Side-chain swaps in a minibinder against an SRPBCC domain-containing protein

The target was an SRPBCC domain-containing protein from Flavobacterium.

Target sequence: MASTIRVSEIYPVPPAEVWQALTDVHCMKFWYFNLKEFRAEPGFTFEFYGGKDENMQYLHRCTVLEVIPNKLLTYSWLYVGFKGISEVSFELTATAQGTLLQLTHSGISSFEQENKDFDCSEFQAGWNYILRISLKQYLTA

Starting binder: MSELEEKVARLAERFLDSGERNAKVYPIEVVDEDGKEVRLDAIYGYNRKRKRLVAFVKLPYGPHPVKIFSSSELQELIDEVRRER

Structure prediction before any mutation:
């Protein structure tokens, strides 16, 4: 059973600009979930609602695990009220075309018994949209 | 001018009048072609490189794009709303 999602995309901006988009809540409002606060510090915990429609909202709780400025952001990912915990990693690499972002979301199988909305295919589709469309539009706007 | 465009223009004026420099999210409701109310989030802020107003309209429960309004499009809409009052 697949429990790991990988998505990569290249953005025509330096790694510091991608890093700012990943870590500044005011930037995130345009492309990501609406976080109230974010600090790229191990141990920092944040929550946000997200879901398929207005009637299917899930409270996410994430804790920052590892930070290498302009290079790596890793945080845990769980749903309040449900069993399971996963890990999301954003890795940035400078390239000739700008920045390669490589997302890895592992441990998704830990959610299997809780809700079919937490299926691997749902996460794959969501991250594809967020990174390939939403973040791309924001960084090139 | 569509219902969405009119609401976006009015919110652009409200955002500009607020003096807010950080991104701000405004919930809006519009009626689709079937008569159903649809909730959206309108996000206003400034393009950091050019410091020009932009608005993104998205579904509130997921990363579903609906429309992006450039600063020139927003200004045209604002001008149109003002002329029709």
């Amino acid at each position: 059973m697949a429990s790991t999602i990988r998505v990569s995309e290249i953005y025509p901006v330096p790694p510091a600009e991608v890093w700012q988009a990943l870590t500044d809540v005011h930037c995130m409002k345009f492309w990501y979930f609406n976080l109230k606060e974010f600090r790229a510090e191990p141990g920092f915990t944040f929550e946000f609602y997200g879901g398929k429609d207005e009637n299917m909202q899930y409270l996410h709780r994430c804790t920052v695990l590892e930070v290498i400025p302009n290079k790596l952001l890793t945080y845990s990912w769980l749903y309040v009220g449900f069993k399971g915990i996963s890990e999301v990693s954003f890795e940035l690499t400078a390239t000739a075309q700008g920045t390669l972002l490589q997302l890895t979301h592992s441990g998704i199988s830990s959610f299997e018994q809780e809700n079919k909305d937490f299926d691997c295919s749902e996460f794959q589709a969501g991250w594809n949209y967020i990174l390939r469309i939403s973040l791309k539009q924001y960084l090139t706007a | 001018m569509s219902e969405l465009e009119e609401k976006v223009a009015r919110l652009a004026e409200r955002f500009l009048d607020s003096g807010e420099r950080n991104a701000k999210v405004y919930p809006i409701e519009v009626v689709d072609e079937d008569g159903k109310e649809v909730r959206l989030d309108a996000i206003y802020g400034y393009n950091r490189k050019r410091k020009r107003l932009v608005a993104f309209v998205k579904l509130p429960y997921g990363p579903h794009p609906v429309k992006i309004f450039s600063s020139s499009e927003l200004q045209e809409l604002i001008d149109e709303v003002r002329r029709e009052r």

Every structure and binding outcome here was predicted from a modeled interface, and none was measured.

1. In our computational screen, swapping binder Arg48 to Gln, Phe56 to Arg and Gly62 to Ala was predicted to weaken binding. The variant had no reliable placement. Arg48 had rested on target Gln20, and Phe56 on target Phe30, Tyr138 and Ala141, while Gly62 had no steady contact. A charge may have suited that largely nonpolar patch poorly, but no swap was tested alone.

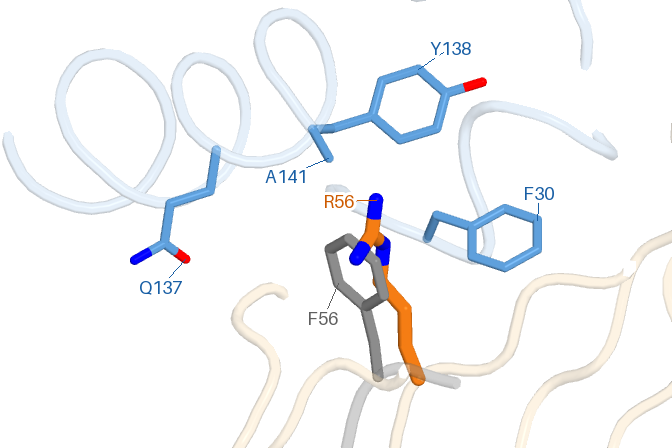
Binder Phe56 to Arg near target Phe30, Tyr138 and Ala141, with the old side chain gray, the new one orange and target residues blue. Dashes in these pictures mark polar contacts in a single prediction; some don't hold up in repeat predictions, and the text doesn't count them.

2. Binder Arg50 to Phe with Lys58 to Gln is worth a look, because the pair greatly impaired predicted binding. No convincing complex emerged. Arg50 had only grazed target Ala141, whereas strand residue Lys58 had hydrogen-bonded to the backbone of target Phe30. The shorter, uncharged glutamine may have been a poor substitute there.

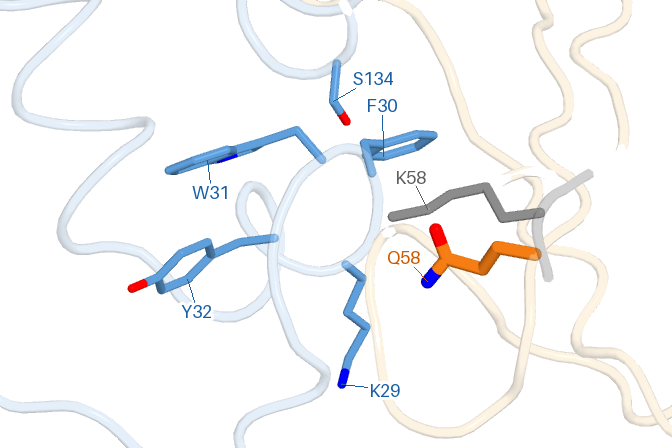
Binder Lys58 to Gln near target Lys29, Phe30 and Tyr32.

3. The change was binder Ile43 to Arg, and the predicted verdict was destabilizing for binding. From the second strand, isoleucine had packed against Lys29 and Phe30 on a target helix. Arginine left the docking uncertain, perhaps because it brought positive charge beside that lysine.

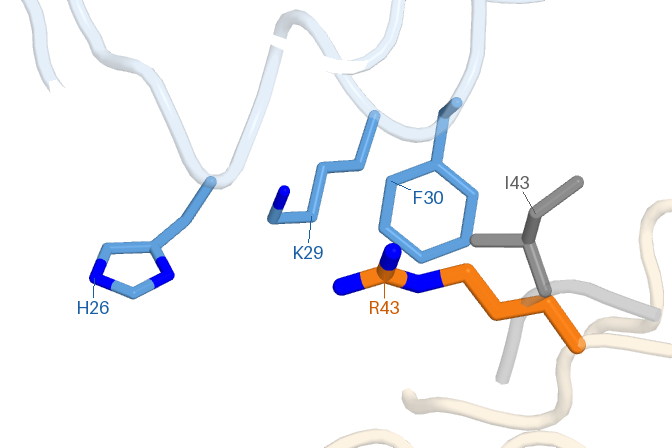
Binder Ile43 to Arg near target His26, Lys29 and Phe30.

4. Swapping binder Ile43 to Phe and Tyr61 to Trp was predicted to weaken binding sharply. Tyr61 had lain along a target loop, its backbone hydrogen-bonded to that of target Gly51. Both replacements added bulk, and either could have crowded the interface, but the model gave no dependable arrangement to inspect.

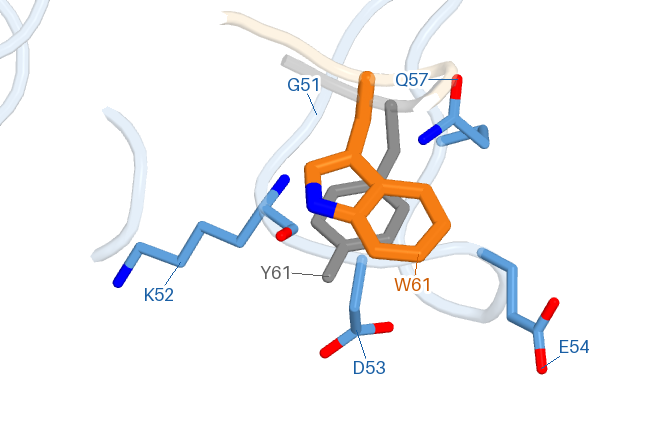
Binder Tyr61 to Trp, overlaid on the parent pose, near target Gly51, Lys52, Asp53 and Glu54.

5. Binder Phe56 to Met with His64 to Lys merits attention, because the pair greatly improved predicted binding. On the third strand, Met56 kept target Phe30 but gave up target Tyr138 and Ala141. Loop residue Lys64 lay against target Tyr129, which histidine had only brushed, and binder Arg48 picked up target Tyr138. Flexible side chains may have let the surfaces settle together, though neither swap could be credited alone. This variant became the parent sequence.

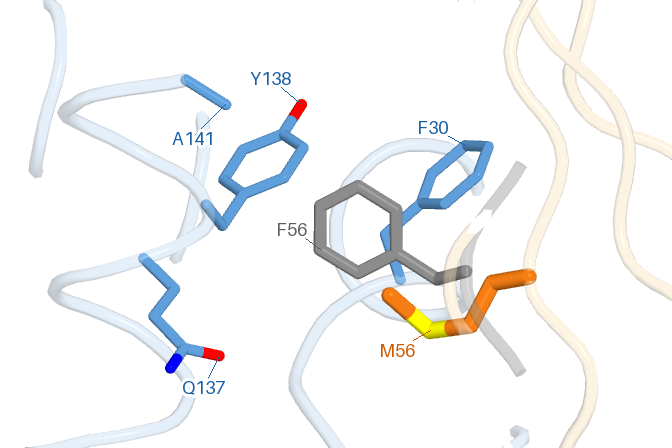
Binder Phe56 to Met near target Phe30, Tyr138 and Ala141.

6. The changes were binder Ser18 to Thr, Ala55 to Val and Gly62 to Ser, and the predicted verdict was stabilizing for binding. None of the new side chains steadily touched the target. However, binder Tyr61 regained its backbone hydrogen bond with target Gly51, absent in the parent sequence, and added one to the backbone of target Glu54. The swaps may have steadied the fold or that loop indirectly, and all were carried forward.

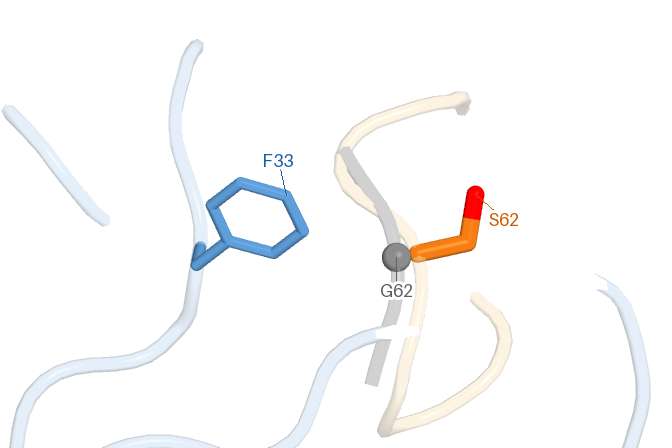
Binder Gly62 to Ser near target Phe33.

7. In the screen, binder Asn47 to Lys was predicted to weaken binding substantially. Asn47, on the second strand, had no steady partner in the parent sequence, while lysine hydrogen-bonded to the backbone of target Tyr138, Leu139 and Ala141. Meanwhile, binder Arg48 lost its salt bridge to target Glu17 and its hold on target Leu139. The lysine apparently displaced a more valuable neighbor.

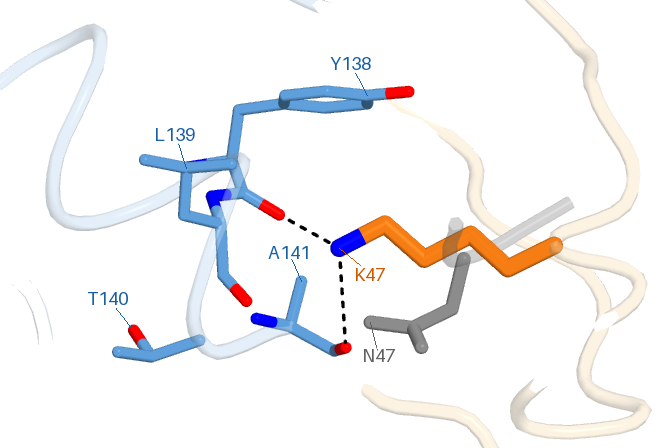
Binder Asn47 to Lys, with the old binder overlaid on the new pose, near target Tyr138, Leu139 and Ala141.

8. Binder Val54 to Ile is worth noting, because it scarcely moved predicted binding. The longer side chain reached from the third strand to pack against target Phe30, which valine had only skimmed. That extra nonpolar contact brought no clear benefit, so valine stayed.

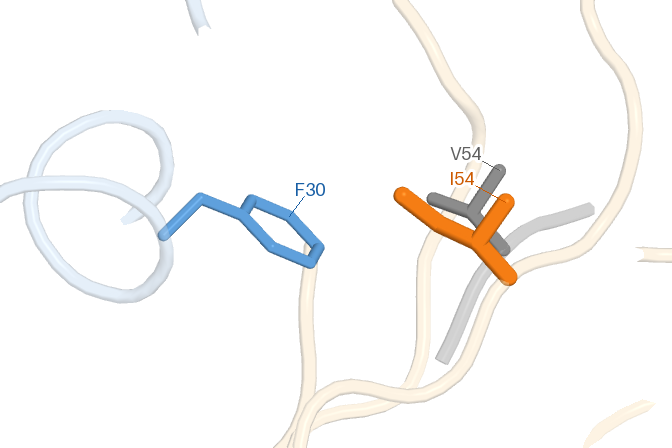
Binder Val54 to Ile near target Phe30.

9. The change was binder Arg48 to Ile, and the predicted verdict was strongly destabilizing for binding. Arginine had extended from its loop to form a salt bridge with target Glu17 and a hydrogen bond to the backbone of target Leu139. Isoleucine made no lasting contact, suggesting that this position needed reach and charge.

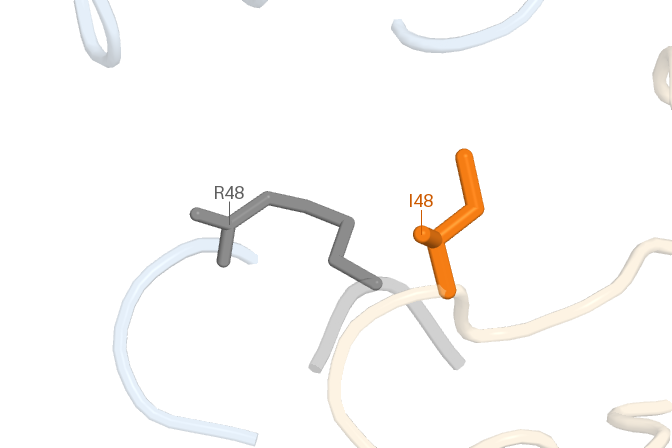
Binder Arg48 to Ile, with the old binder overlaid on the new pose and no target residue close enough to draw.

10. Swapping binder Ala23 to Val, Gly45 to Phe and Pro63 to Phe was predicted to weaken binding markedly. Phe45 packed against target Phe30, Tyr138 and Ala141, and Phe63 added target Tyr129 to proline's contacts. But the binder shifted, position 23 lost its backbone hydrogen bond to target His26, and binder Arg48 lost its salt bridge. The added bulk probably pushed the binder out of register.

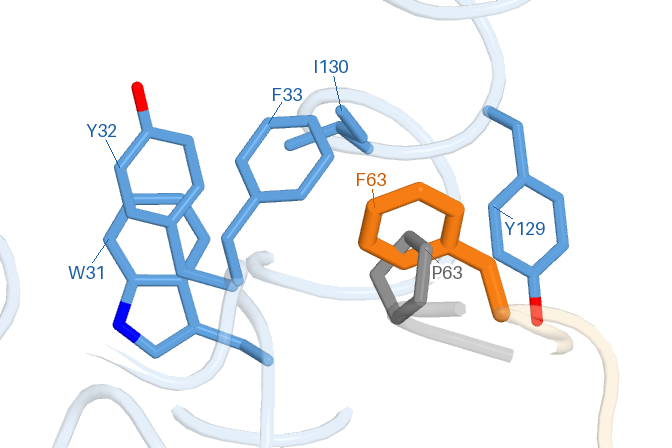
Binder Pro63 to Phe near target Tyr32, Phe33, Tyr129 and Ile130.

11. Binder Tyr61 to Arg with Pro65 to Leu is worth a look, because the pair impaired predicted binding. Arg61 merely grazed target Tyr49 and Gln57, giving up tyrosine's broad packing and hydrogen bonds along the target loop. Leu65 gained a backbone hydrogen bond to target Tyr129, and binder Arg39 paired with target Glu54, but these gains apparently fell short of compensating.

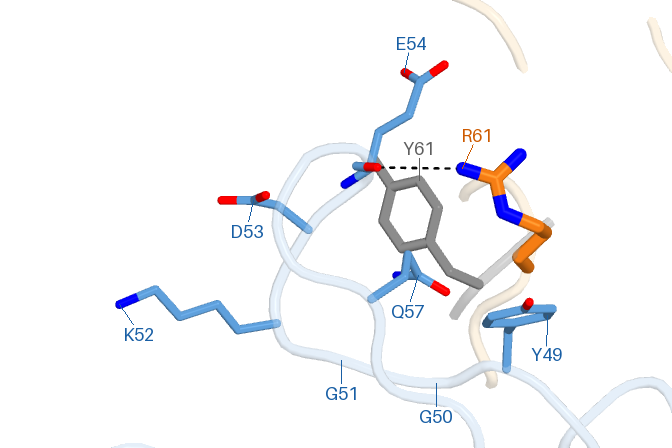
Binder Tyr61 to Arg near target Gly51, Asp53, Glu54 and Gln57.

12. The change was binder Tyr44 to Phe, and the predicted verdict was roughly neutral for binding. Either ring on the second strand made only glancing contact with target Phe30, so the hydroxyl seemed to contribute little. The parent sequence was kept.

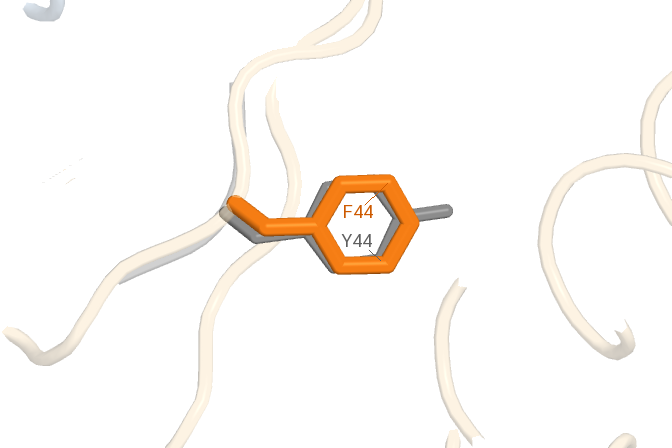
Binder Tyr44 to Phe, with no target residue close enough to draw.

13. In the screen, binder Lys36 to Tyr with Tyr44 to Arg was predicted to weaken binding greatly. The variant could not be placed reliably. Lys36, on the second strand, had formed a salt bridge with target Glu54 that tyrosine could not reproduce. Arg44 might also have disturbed the binder's fold.

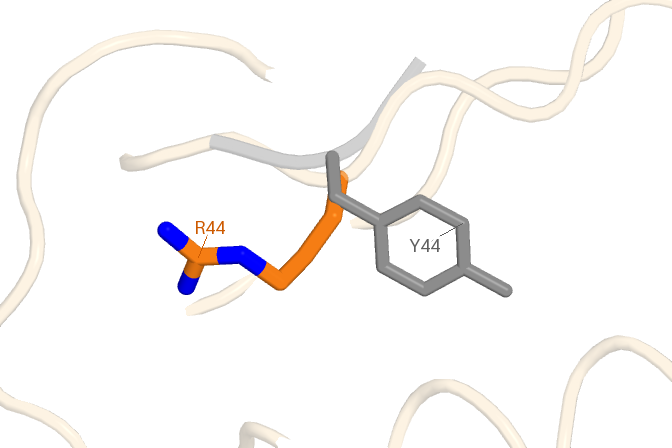
Binder Tyr44 to Arg, with no target residue close enough to draw.

14. Binder Ile43 to Trp with Tyr61 to Met deserves a look, because the pair severely impaired predicted binding. No trustworthy docking resulted. Tryptophan may have been too large beside target Lys29 and Phe30, and methionine lacked the ring that had covered the target loop. Either could have been responsible.

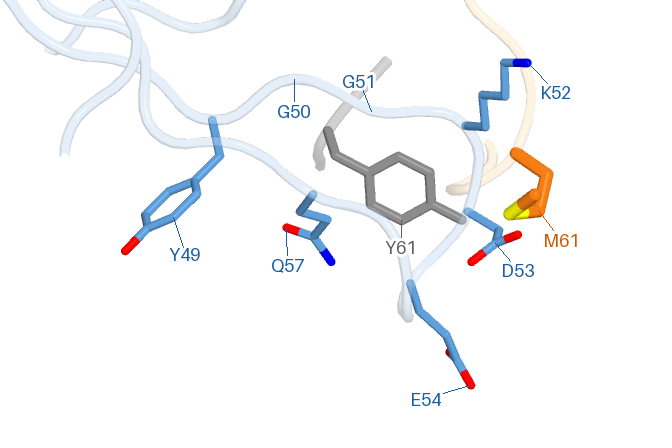
Binder Tyr61 to Met, overlaid on the parent pose, near target Gly51, Asp53, Glu54 and Gln57.

15. The change was binder Lys58 to Leu, and the predicted verdict was strongly destabilizing for binding. Lysine had donated hydrogen bonds to the backbone of target Lys29 and Tyr32, where a helix ends and exposed carbonyls typically welcome positive charge. Leucine offered neither donor nor charge, which likely explained why the model found no secure fit.

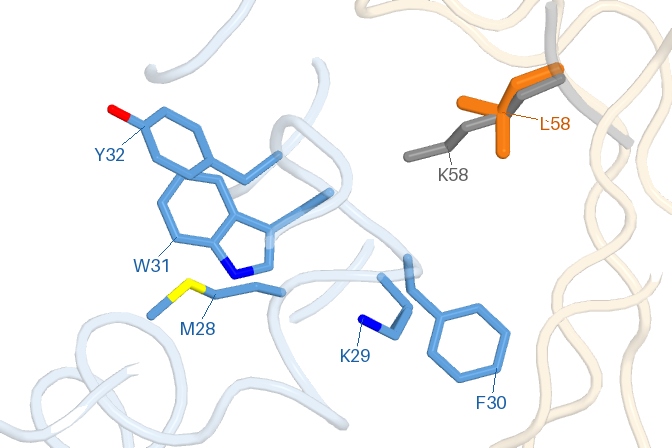
Binder Lys58 to Leu, overlaid on the parent pose, near target Lys29, Phe30 and Tyr32.

16. Swapping binder Ile43 to Met, Tyr61 to Ile and Lys64 to Phe was predicted to weaken binding sharply. These positions had engaged target Phe30, the target's Gly51 loop and target Tyr129, respectively. With all three altered and the complex left ill-defined, the loss could not be assigned to one swap.

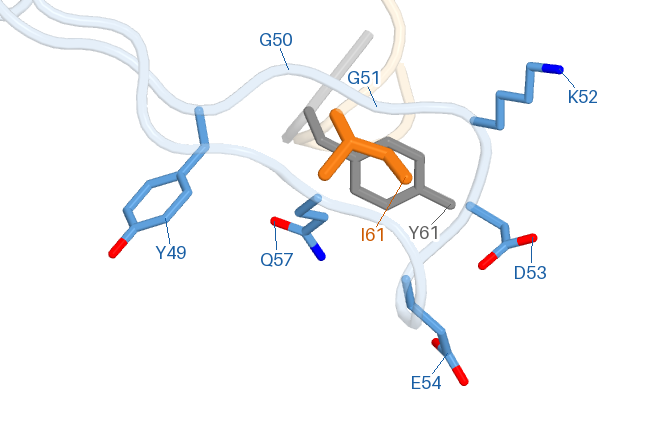
Binder Tyr61 to Ile, overlaid on the parent pose, near target Gly51, Asp53, Glu54 and Gln57.

17. Binder Lys49 to Glu is worth noting, because it greatly impaired predicted binding. Neither residue at this loop position held a steady contact, and binder Arg48 even gained packing against target Glu17, so the contacts did not explain the loss. Repulsion between the new negative charge and target Glu17 was one possibility.

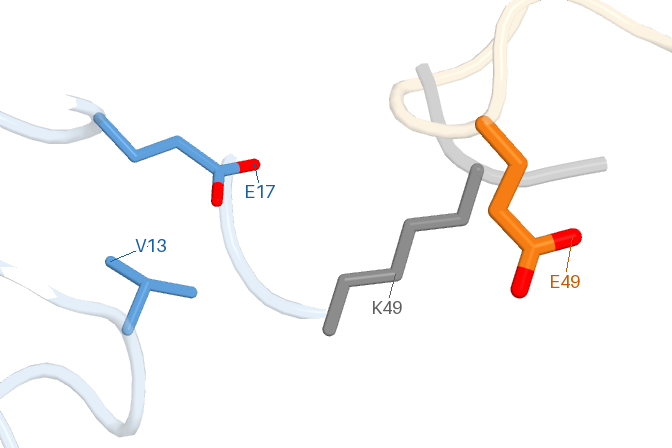
Binder Lys49 to Glu near target Val13 and Glu17.

18. The change was binder Tyr44 to Thr, and the predicted verdict was stabilizing for binding. Like tyrosine, threonine hardly touched target Phe30. Farther along the binder, Asn47 and Lys49 engaged target Ala141, and Arg48 traded its hydrogen bond with target Leu139 for one with target Gln20. Threonine favors strands and may have adjusted the following loop indirectly. The swap was kept.

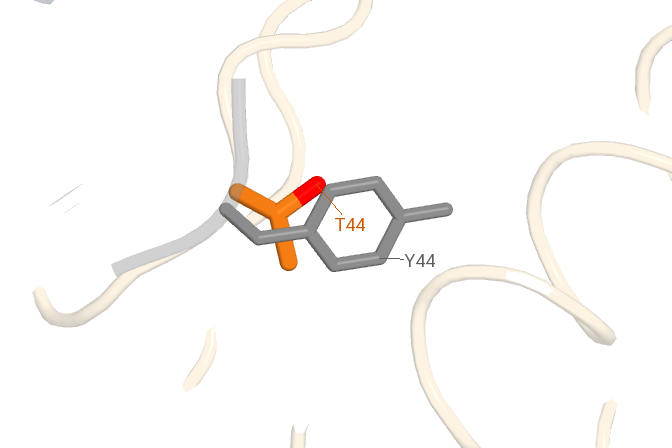
Binder Tyr44 to Thr, with no target residue close enough to draw.

The best design carried Ser18 to Thr, Tyr44 to Thr, Ala55 to Val, Phe56 to Met, Gly62 to Ser and His64 to Lys. Its modeled interface was confident, and its predicted binding far exceeded that of the starting binder.

Final binder: MSELEEKVARLAERFLDTGERNAKVYPIEVVDEDGKEVRLDAITGYNRKRKRLVVMVKLPYSPKPVKIFSSSELQELIDEVRRER

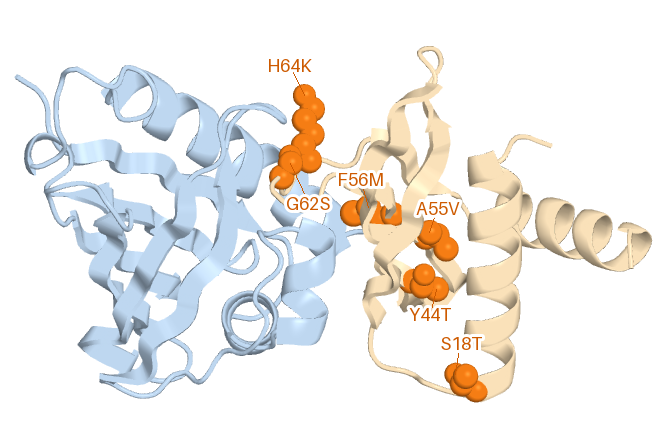
The final complex, with the target pale blue, the binder pale orange and side chains that differ from the start as orange spheres.

Against this target, the predictions favored moderately sized nonpolar side chains around target Phe30, supplied by binder Ile43, Val54 and Met56. They favored long, positive side chains at binder Lys58, for the target backbone from Lys29 to Tyr32, and at binder Arg48, for target Glu17 and Gln20. Binder Tyr61 covered the target's Gly51 loop, and every variant replacing it fared worse, though always alongside other swaps. Binder Pro63 packed against target Tyr32, Phe33 and Ile130, and binder Lys64 against target Tyr129. Behind the interface, threonine suited binder position 44 better than an aromatic ring.

The predictions disfavored arginine at binder position 43, lysine at 47, glutamate at 49, and the nonpolar replacements tried at 48 and 58. Added bulk and new contacts did not pay when they cost the existing salt bridge or hydrogen bonds.